A nanobody against Agaricomycotina peptidyl-tRNA hydrolase

Target sequence: MASGPATNLVPKDNKSTGISDSESQVPRTDAPPKKESPLVMQIVVRRDLLEDSEERSKGWGVGPLMAQVAHAATAVIHETRGDPNTQAYLADLKGMHKLVHQVPNGTALVRLSEVLTTAGVLHHLWVEQPENVPTCLALAPNRRDNKIKKALKKADADKLWQG

Starting nanobody (VHH) sequence: QVQLVESGGGSVQAGGSLRLSCAASGSSIKGYWVGWYRQAPGKQRELVAAIFSNGDADYADFVKGRFTISRDNAKNTVYLQMNSLKPEDTAVYYCKAIDLRKTTSYGLADYWGQGTQVTVSS

In silico complex, binder last:
Amino acid sequence: MASGPATNLVPKDNKSTGISDSESQVPRTDAPPKKESPLVMQIVVRRDLLEDSEERSKGWGVGPLMAQVAHAATAVIHETRGDPNTQAYLADLKGMHKLVHQVPNGTALVRLSEVLTTAGVLHHLWVEQPENVPTCLALAPNRRDNKIKKALKKADADKLWQG
Amino acid sequence: QVQLVESGGGSVQAGGSLRLSCAASGSSIKGYWVGWYRQAPGKQRELVAAIFSNGDADYADFVKGRFTISRDNAKNTVYLQMNSLKPEDTAVYYCKAIDLRKTTSYGLADYWGQGTQVTVSS
């Protein structure tokens, strides 16, 4: 059926900048799979360990707190090393993104762990010794789907670390 | 493996005091995080206070210094001392225990008590 002269017949040999004559004839039914969202790791840190307070005689300070982040991230990667998301996350070290969230205290981390567990979301709650208190929680690498977003919101743990 | 039984509830006039106990059996809860929760009719269960094995305690804002959580490891029991009670404190109170050293990326093991009723009349 002649659709008239709308056919784009460029007799140019193949590749030249500024010409897109020959469409790769990938059948439209095999269009590329839906683009997957990037993998990220959310790390949730309790703020009350950062600075001294009247409720506690002394905060831990920035250095020890950064070590807690490393503990939680390392632990969750180890424990979920058989998970396809963790494997894909580690296969691209340049794209190994993390988001740091905050909660007020250790009980908030316990609550978050409970919510995540009920939702079936893999994570590691780091409990520092010898104090035996939670300090930090890392989610296994994930694509921030609705299940993850809802769980973080439900636990009041969806706020990024400020400051 | 851990069983929790709350006691010490009852009726009291506003301004009064009650002490709740969460007695554990089956295993020691010395190293456990223990939380007290409450649930009024038609409302969601909410955290009231929690205590870690090292004695650190966290309190809900509505407590405002009226309640104190404590633990007696020799008796395998956690207490909630409730002072200056208000009608708004009327609820069933539950304790929960978690061994934080045994959590995994795949889940938490928690244990709940059956609850004890607290009624505060004006």

The site on the peptidyl-tRNA hydrolase comprised a helix from Gly106 to Thr117, the strands and loop from His123 to Pro134, and Glu79 on another helix. The starting binder met the first helix with Trp33 of CDR1 and Phe52 and Asp58 of CDR2, while CDR3 reached across toward target Glu79. Numbering runs sequentially along each chain, without an antibody scheme. All structures and effects on binding were computational predictions, not measurements.

1. Changing aspartate 58 to arginine in CDR2 and leucine 100 to threonine in CDR3 was predicted to impair binding severely relative to the start, the first incumbent. Asp58 had hydrogen-bonded to both the backbone and side chain of target Thr107, and Leu100 had rested on a hydrophobic patch of target Val110, Val127 and Pro134. The binder adopted a different pose, with Arg58 near the like charge of target Lys154 and Thr100 against target Glu114. Losing either anchor could have been responsible.

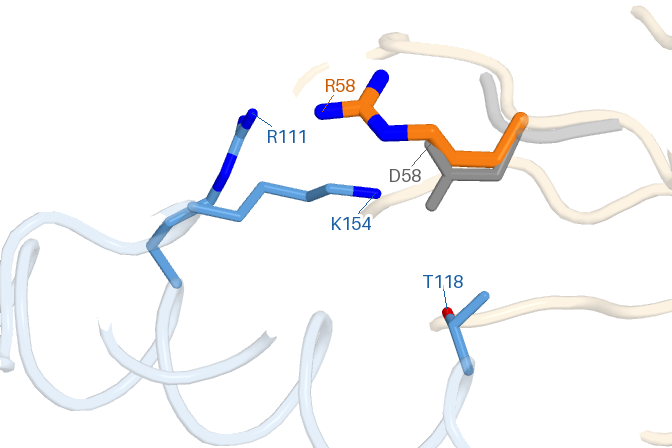
Aspartate 58 to arginine near target Arg111, Thr118 and Lys154, with the binders overlaid, the old side chain gray, the new one orange and target residues blue. The close-ups each come from a single predicted structure, whose polar contacts are dashed; the text goes by what most predictions agree on, which may be fewer bonds.

2. With aspartate 58 to isoleucine and serine 105 to arginine, predicted affinity decreased sharply. No reliable pose emerged. Isoleucine could not have reproduced the side-chain hydrogen bonds to target Thr107, and arginine may have been too large for the spot where CDR3's Ser105 had bonded to target Glu79 and His123.

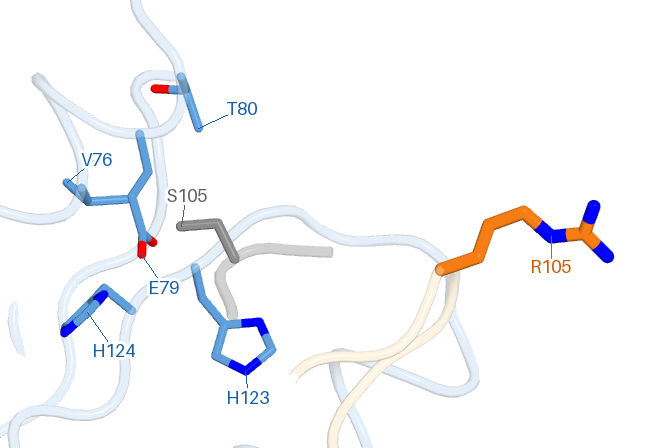
Serine 105 to arginine, overlaid on the incumbent's pose beside target Glu79, Thr80 and His123.

3. Three CDR2 changes, phenylalanine 52 to leucine, aspartate 56 to tyrosine and aspartate 58 to glycine, made a much poorer predicted binder. Its placement on the target was uncertain. Phe52 had covered target Gly106, Val133 and Pro134, whereas Asp56 had only grazed Val133, so the missing ring and Asp58's lost hydrogen bonds were the likelier causes.

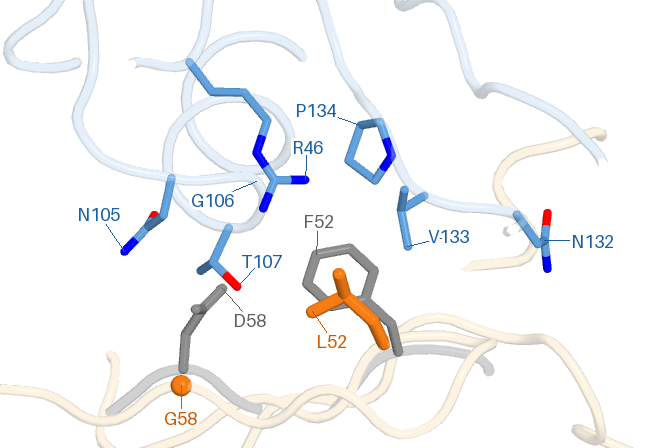
Phenylalanine 52 to leucine and aspartate 58 to glycine, overlaid on the incumbent's pose near target Gly106, Thr107 and Pro134.

4. Leucine 100 to phenylalanine, threonine 103 to isoleucine and tyrosine 106 to phenylalanine, all in CDR3, were together disfavored by the calculation. Phe100 occupied the same patch as leucine, Phe106 stayed on target Leu122, and Ile103 made fuller contact with target Leu125. Binder Arg101 lost its contact with target Asn132, but otherwise the interface offered little explanation.

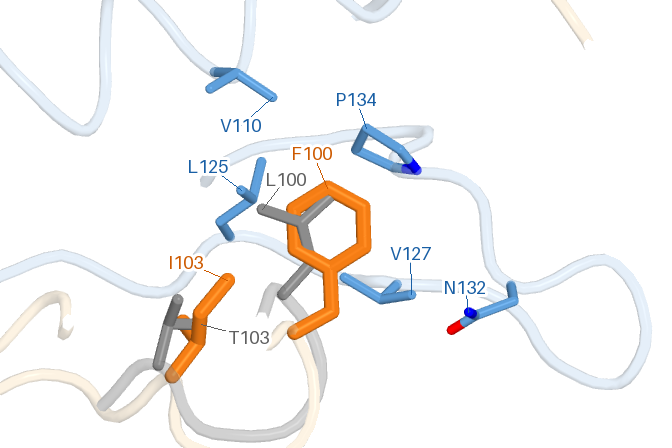
Leucine 100 to phenylalanine and threonine 103 to isoleucine, with target Val110, Leu125, Val127 and Pro134.

5. Combining phenylalanine 52 to serine and asparagine 54 to phenylalanine in CDR2 with isoleucine 98 to valine in CDR3 was predicted to diminish binding. The pose shifted. Ser52 lay against target Glu114, and position 54, formerly brushing target Glu131 and Val133, moved onto the helix at Thr107, Arg111 and Glu114. Position 98 lost its faint hold on that helix. Binder Gly31 and Ser53 both gave up hydrogen bonds to target Asn132, a loss the new contacts apparently did not offset.

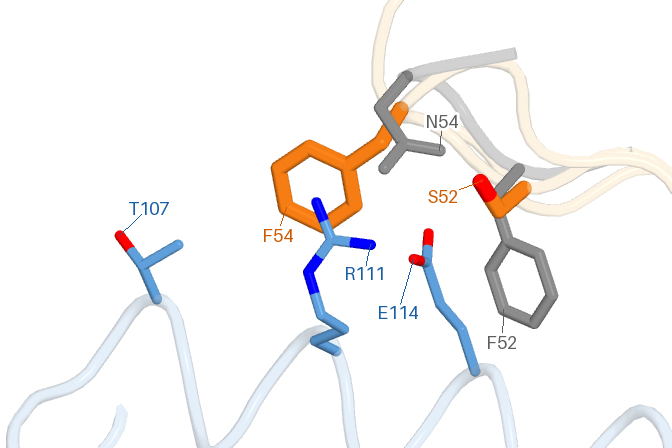
Phenylalanine 52 to serine and asparagine 54 to phenylalanine, with the binders overlaid near target Thr107, Arg111 and Glu114.

6. Tryptophan 33 to arginine with serine 53 to arginine was strongly disfavored by the calculation. The complex could not be modelled with confidence. Trp33 had leaned on target Val110 and bonded to Thr107, while Ser53 had bonded to target Asn132. Long, charged side chains were probably poor substitutes for a broad ring and a compact hydroxyl.

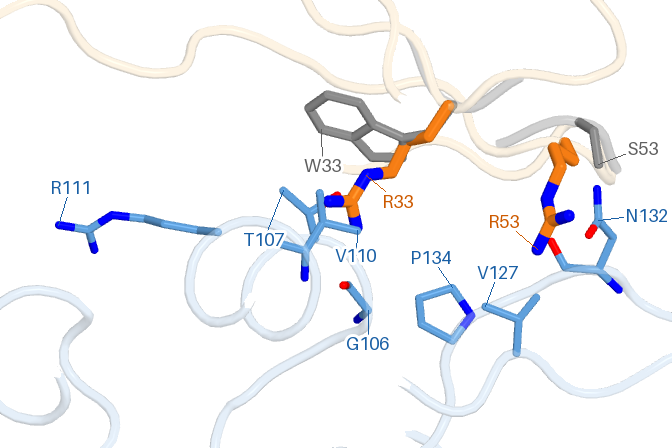
Tryptophan 33 to arginine and serine 53 to arginine, overlaid on the incumbent's pose near target Thr107, Val110 and Asn132.

7. In CDR3, threonine 104 to serine, serine 105 to alanine and leucine 108 to threonine were predicted to improve binding, and this design became the incumbent. Position 104 remained peripheral. Ala105 kept the packing and backbone hydrogen bond to target Glu79 without serine's other bonds to Glu79 and His123, suggesting that the hydroxyl was dispensable. Thr108 lost leucine's contact with target Ser113, and binder Asp110 no longer sat near target Glu114. Reduced repulsion may have helped, but no single change could be credited.

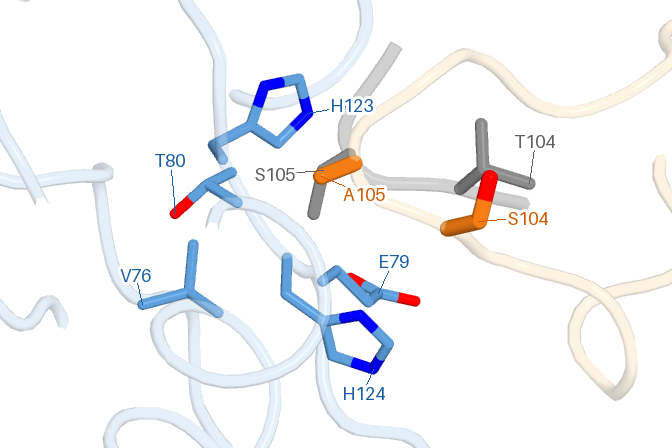
Threonine 104 to serine and serine 105 to alanine, with target Glu79, His123 and His124.

8. After tryptophan 33 to serine and threonine 103 to asparagine, predicted affinity decreased greatly. No dependable pose was found. In the incumbent, Thr103 had settled against target Leu125 and hydrogen-bonded to its backbone, a dual role suited to threonine's methyl and hydroxyl. Asparagine may have fitted less well, and serine was probably too short to replace Trp33 on target Val110.

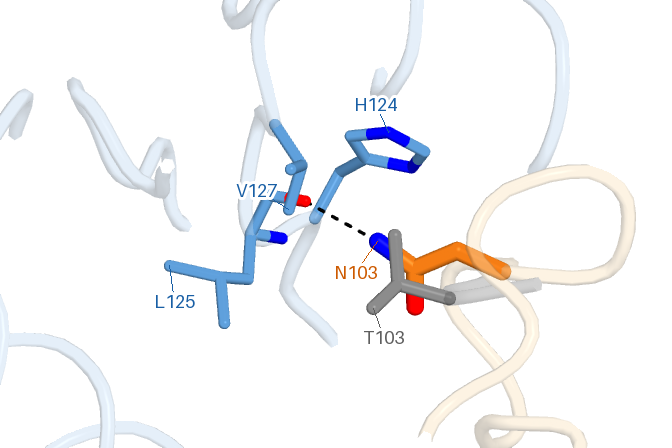
Threonine 103 to asparagine, with target His124, Leu125 and Val127.

9. The design carrying phenylalanine 52 to isoleucine and threonine 103 to glycine was a far poorer predicted binder. Where the ring had lain on target Gly106 and Pro134, Ile52 only skimmed target Thr107 and Pro134, and Gly103 lost the hold on target Leu125. Binder Ser53 and Asp58 each lost a hydrogen bond too, hinting that the ring helped seat CDR2.

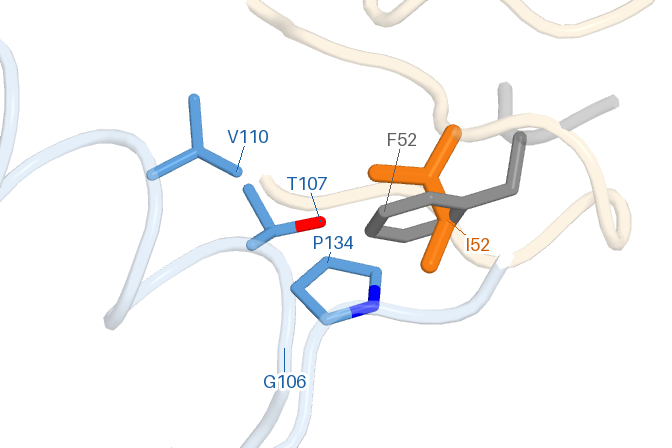
Phenylalanine 52 to isoleucine, with target Gly106, Thr107, Val110 and Pro134.

10. Phenylalanine 52 to asparagine and threonine 103 to arginine were predicted to diminish binding greatly. Asn52 bonded to the backbone of target Asn132 and touched Val133, while Arg103 bonded to target Ser113. These polar contacts, even with binder Tyr106 now against target Thr80, seemed a poor exchange for the aromatic packing and threonine's grip on target Leu125.

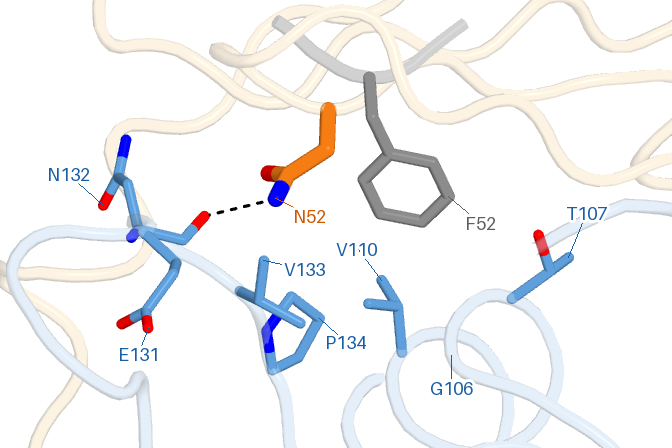
Phenylalanine 52 to asparagine, with target Gly106, Asn132, Val133 and Pro134.

11. Aspartate 56 to serine and serine 104 to threonine left predicted affinity essentially unchanged, and the incumbent stayed. Neither residue at 56 engaged the target steadily, and both at 104 merely brushed target Glu79, His123 and His124. Binder Leu100 gained contact with target Val110. Since restoring Thr104 had no evident cost, the gain in design 7 more likely came from position 105 or 108.

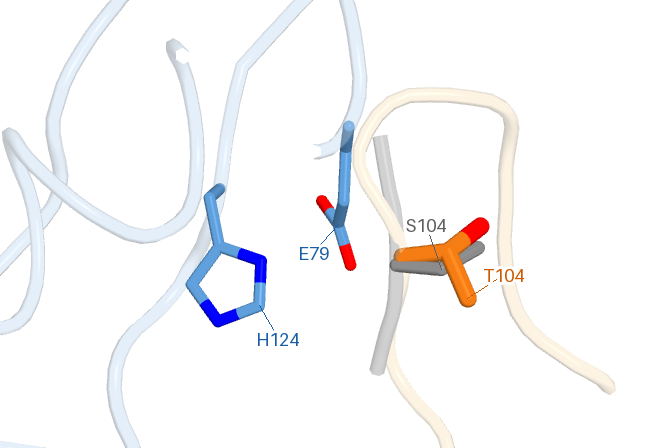
Serine 104 to threonine, with target Glu79 and His124.

12. Glycine 31 to asparagine in CDR1, paired with tyrosine 106 to proline in CDR3, was predicted to impair binding severely. The binder found no convincing placement. Gly31 had bonded through its backbone to target Asn132, and Tyr106 to the backbone of target Glu79. Proline lacks a hydrogen-bond donor and may have distorted CDR3, although this design alone could not separate the changes.

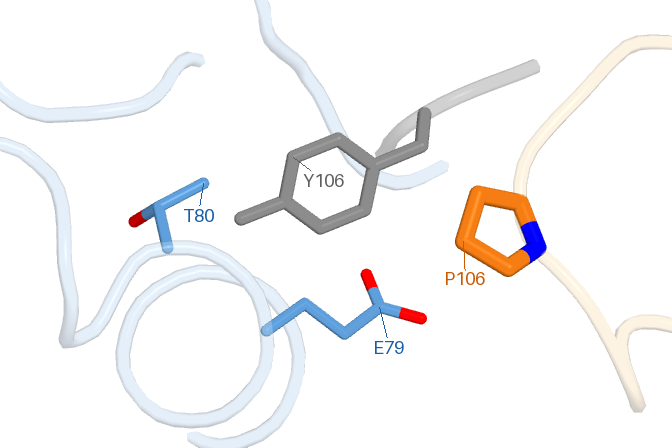
Tyrosine 106 to proline, overlaid on the incumbent's pose beside target Glu79 and Thr80.

13. The CDR3 changes arginine 101 to tyrosine, alanine 105 to threonine and tyrosine 106 to glutamate were heavily disfavored by the calculation. Position 101 traded target Asn132 for Val127, positions 105 and 106 both let go of target Glu79, and binder Thr103 lost its bond to target Leu125. A branched residue at 105, or an acid brought toward Glu79, may have dislodged the loop.

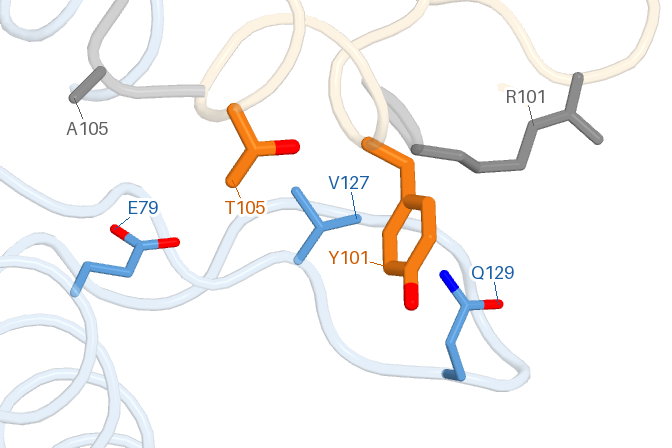
Arginine 101 to tyrosine and alanine 105 to threonine, with the binders overlaid near target Glu79, Val127 and Gln129.

14. With glycine 31 to asparagine and lysine 96 to glutamate, predicted affinity increased, and both changes were carried forward. Asn31 preserved the backbone bond to target Asn132, making proline the likelier culprit in design 12. At the base of CDR3, however, a salt bridge to target Glu114 became a pairing of like charges, and binder Asp58 drew near target Asp48. New packing of binder Phe52 on target Val110 and binder Ile98 on target Glu114 may have compensated, but the charges did not explain the gain.

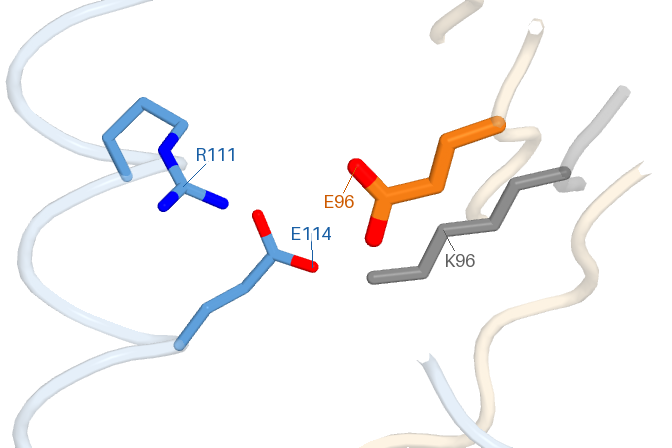
Lysine 96 to glutamate, with target Arg111 and Glu114.

15. Aspartate 58 to glutamate and arginine 101 to phenylalanine gave a poorer predicted binder than the new incumbent. Glu58 still bonded to target Thr107 and added a salt bridge to target Arg46. Phe101 lay against target Val127, Gln129 and Asn132, where arginine had made only glancing contact. Yet binder Asn31 lost its bond to Asn132 and Phe52 left target Val110, so the local gains may have disturbed the wider fit.

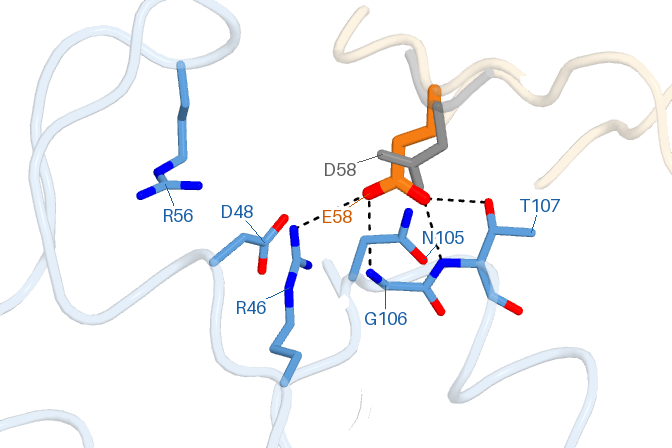
Aspartate 58 to glutamate, with target Arg46, Asp48, Asn105 and Thr107.

16. Changing phenylalanine 52 to asparagine and alanine 105 to leucine was predicted to diminish binding sharply. No trustworthy pose resulted. The ring had spanned target Gly106, Val110, Val133 and Pro134, and the incumbent's Ala105 had bonded through its backbone to target Glu79 and His123. So close an approach probably left little room for leucine, though losing the ring might have sufficed.

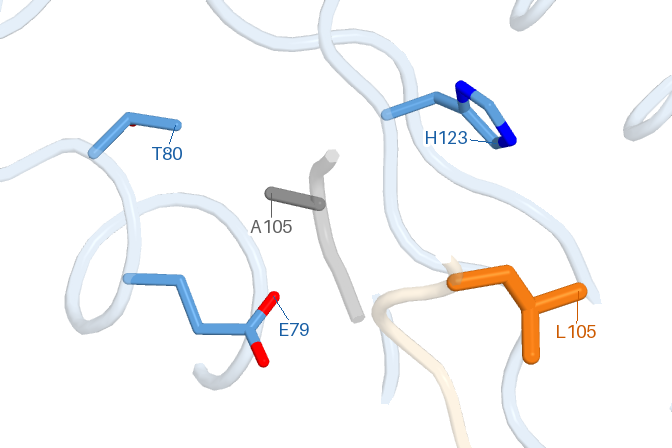
Alanine 105 to leucine, overlaid on the incumbent's pose beside target Glu79, Thr80 and His123.

17. Asparagine 31 to glutamine, threonine 103 to arginine and alanine 105 to asparagine were strongly disfavored by the calculation. Gln31 retained the backbone bond to target Asn132. Arg103 left target Leu125 for contact with His124 and a salt bridge with Glu79, while Asn105 made no lasting contact. The salt bridge apparently could not replace CDR3's close backbone interactions.

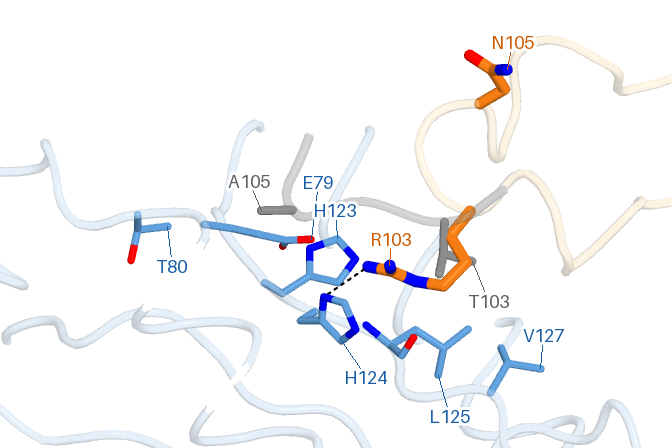
Threonine 103 to arginine and alanine 105 to asparagine, with target Glu79, His123, His124 and Leu125.

18. Tyrosine 106 to lysine and aspartate 110 to glycine were predicted to boost binding, and both entered the incumbent. Lys106 gave up tyrosine's packing on target Leu122 and only grazed Thr117 and His123. Gly110 removed an acid from beside target Glu114, plausibly easing repulsion where binder Glu96 also sat. Binder Thr108 now touched and hydrogen-bonded to target Ser113, although binder Asp56 approached the like charge of target Glu55. Neither change was tested alone.

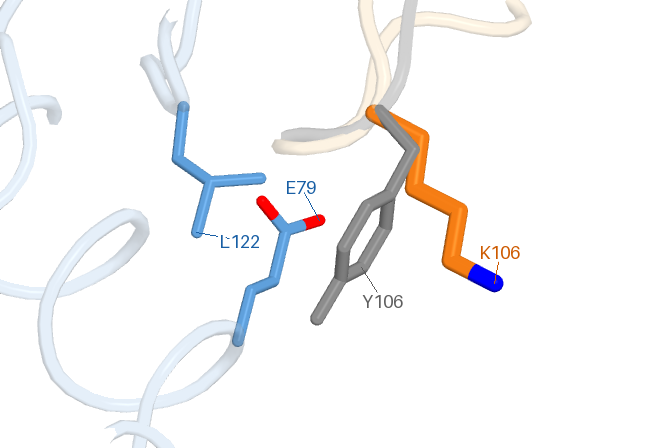
Tyrosine 106 to lysine, with target Glu79 and Leu122.

Design 18 was the best overall, a far better predicted binder than the start, with a confidently modelled interface. It carried Asn31, Glu96, Ser104, Ala105, Lys106, Thr108 and Gly110.

Final sequence: QVQLVESGGGSVQAGGSLRLSCAASGSSIKNYWVGWYRQAPGKQRELVAAIFSNGDADYADFVKGRFTISRDNAKNTVYLQMNSLKPEDTAVYYCEAIDLRKTSAKGTAGYWGQGTQVTVSS

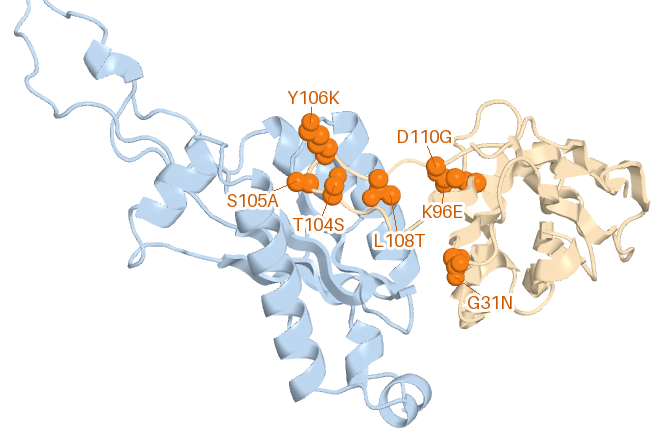
The final complex, with the target pale blue, the binder pale orange and side chains that differ from the start as orange spheres.

The predictions favored a binder with aromatic Trp33 and Phe52 over target Gly106, Thr107, Val110 and Pro134, and aliphatic Leu100 on target Val110 and Val127. Around this core they favored short hydrogen-bonding side chains: Asp58 for target Thr107, Ser53 for target Asn132 and Thr103 for the backbone of target Leu125. Binder positions 31 and 105 bonded through their backbones, and 105 fared best when small. Near target Glu114, the favored design lacked Asp110 but tolerated Glu96, so charge alone was an unreliable guide. Because changes always came in groups, these preferences remained inferences. The calculation consistently disfavored designs that removed either core aromatic, replaced Asp58 or Thr103, or put anything larger than serine at 105, even when they gained a hydrogen bond or salt bridge in return.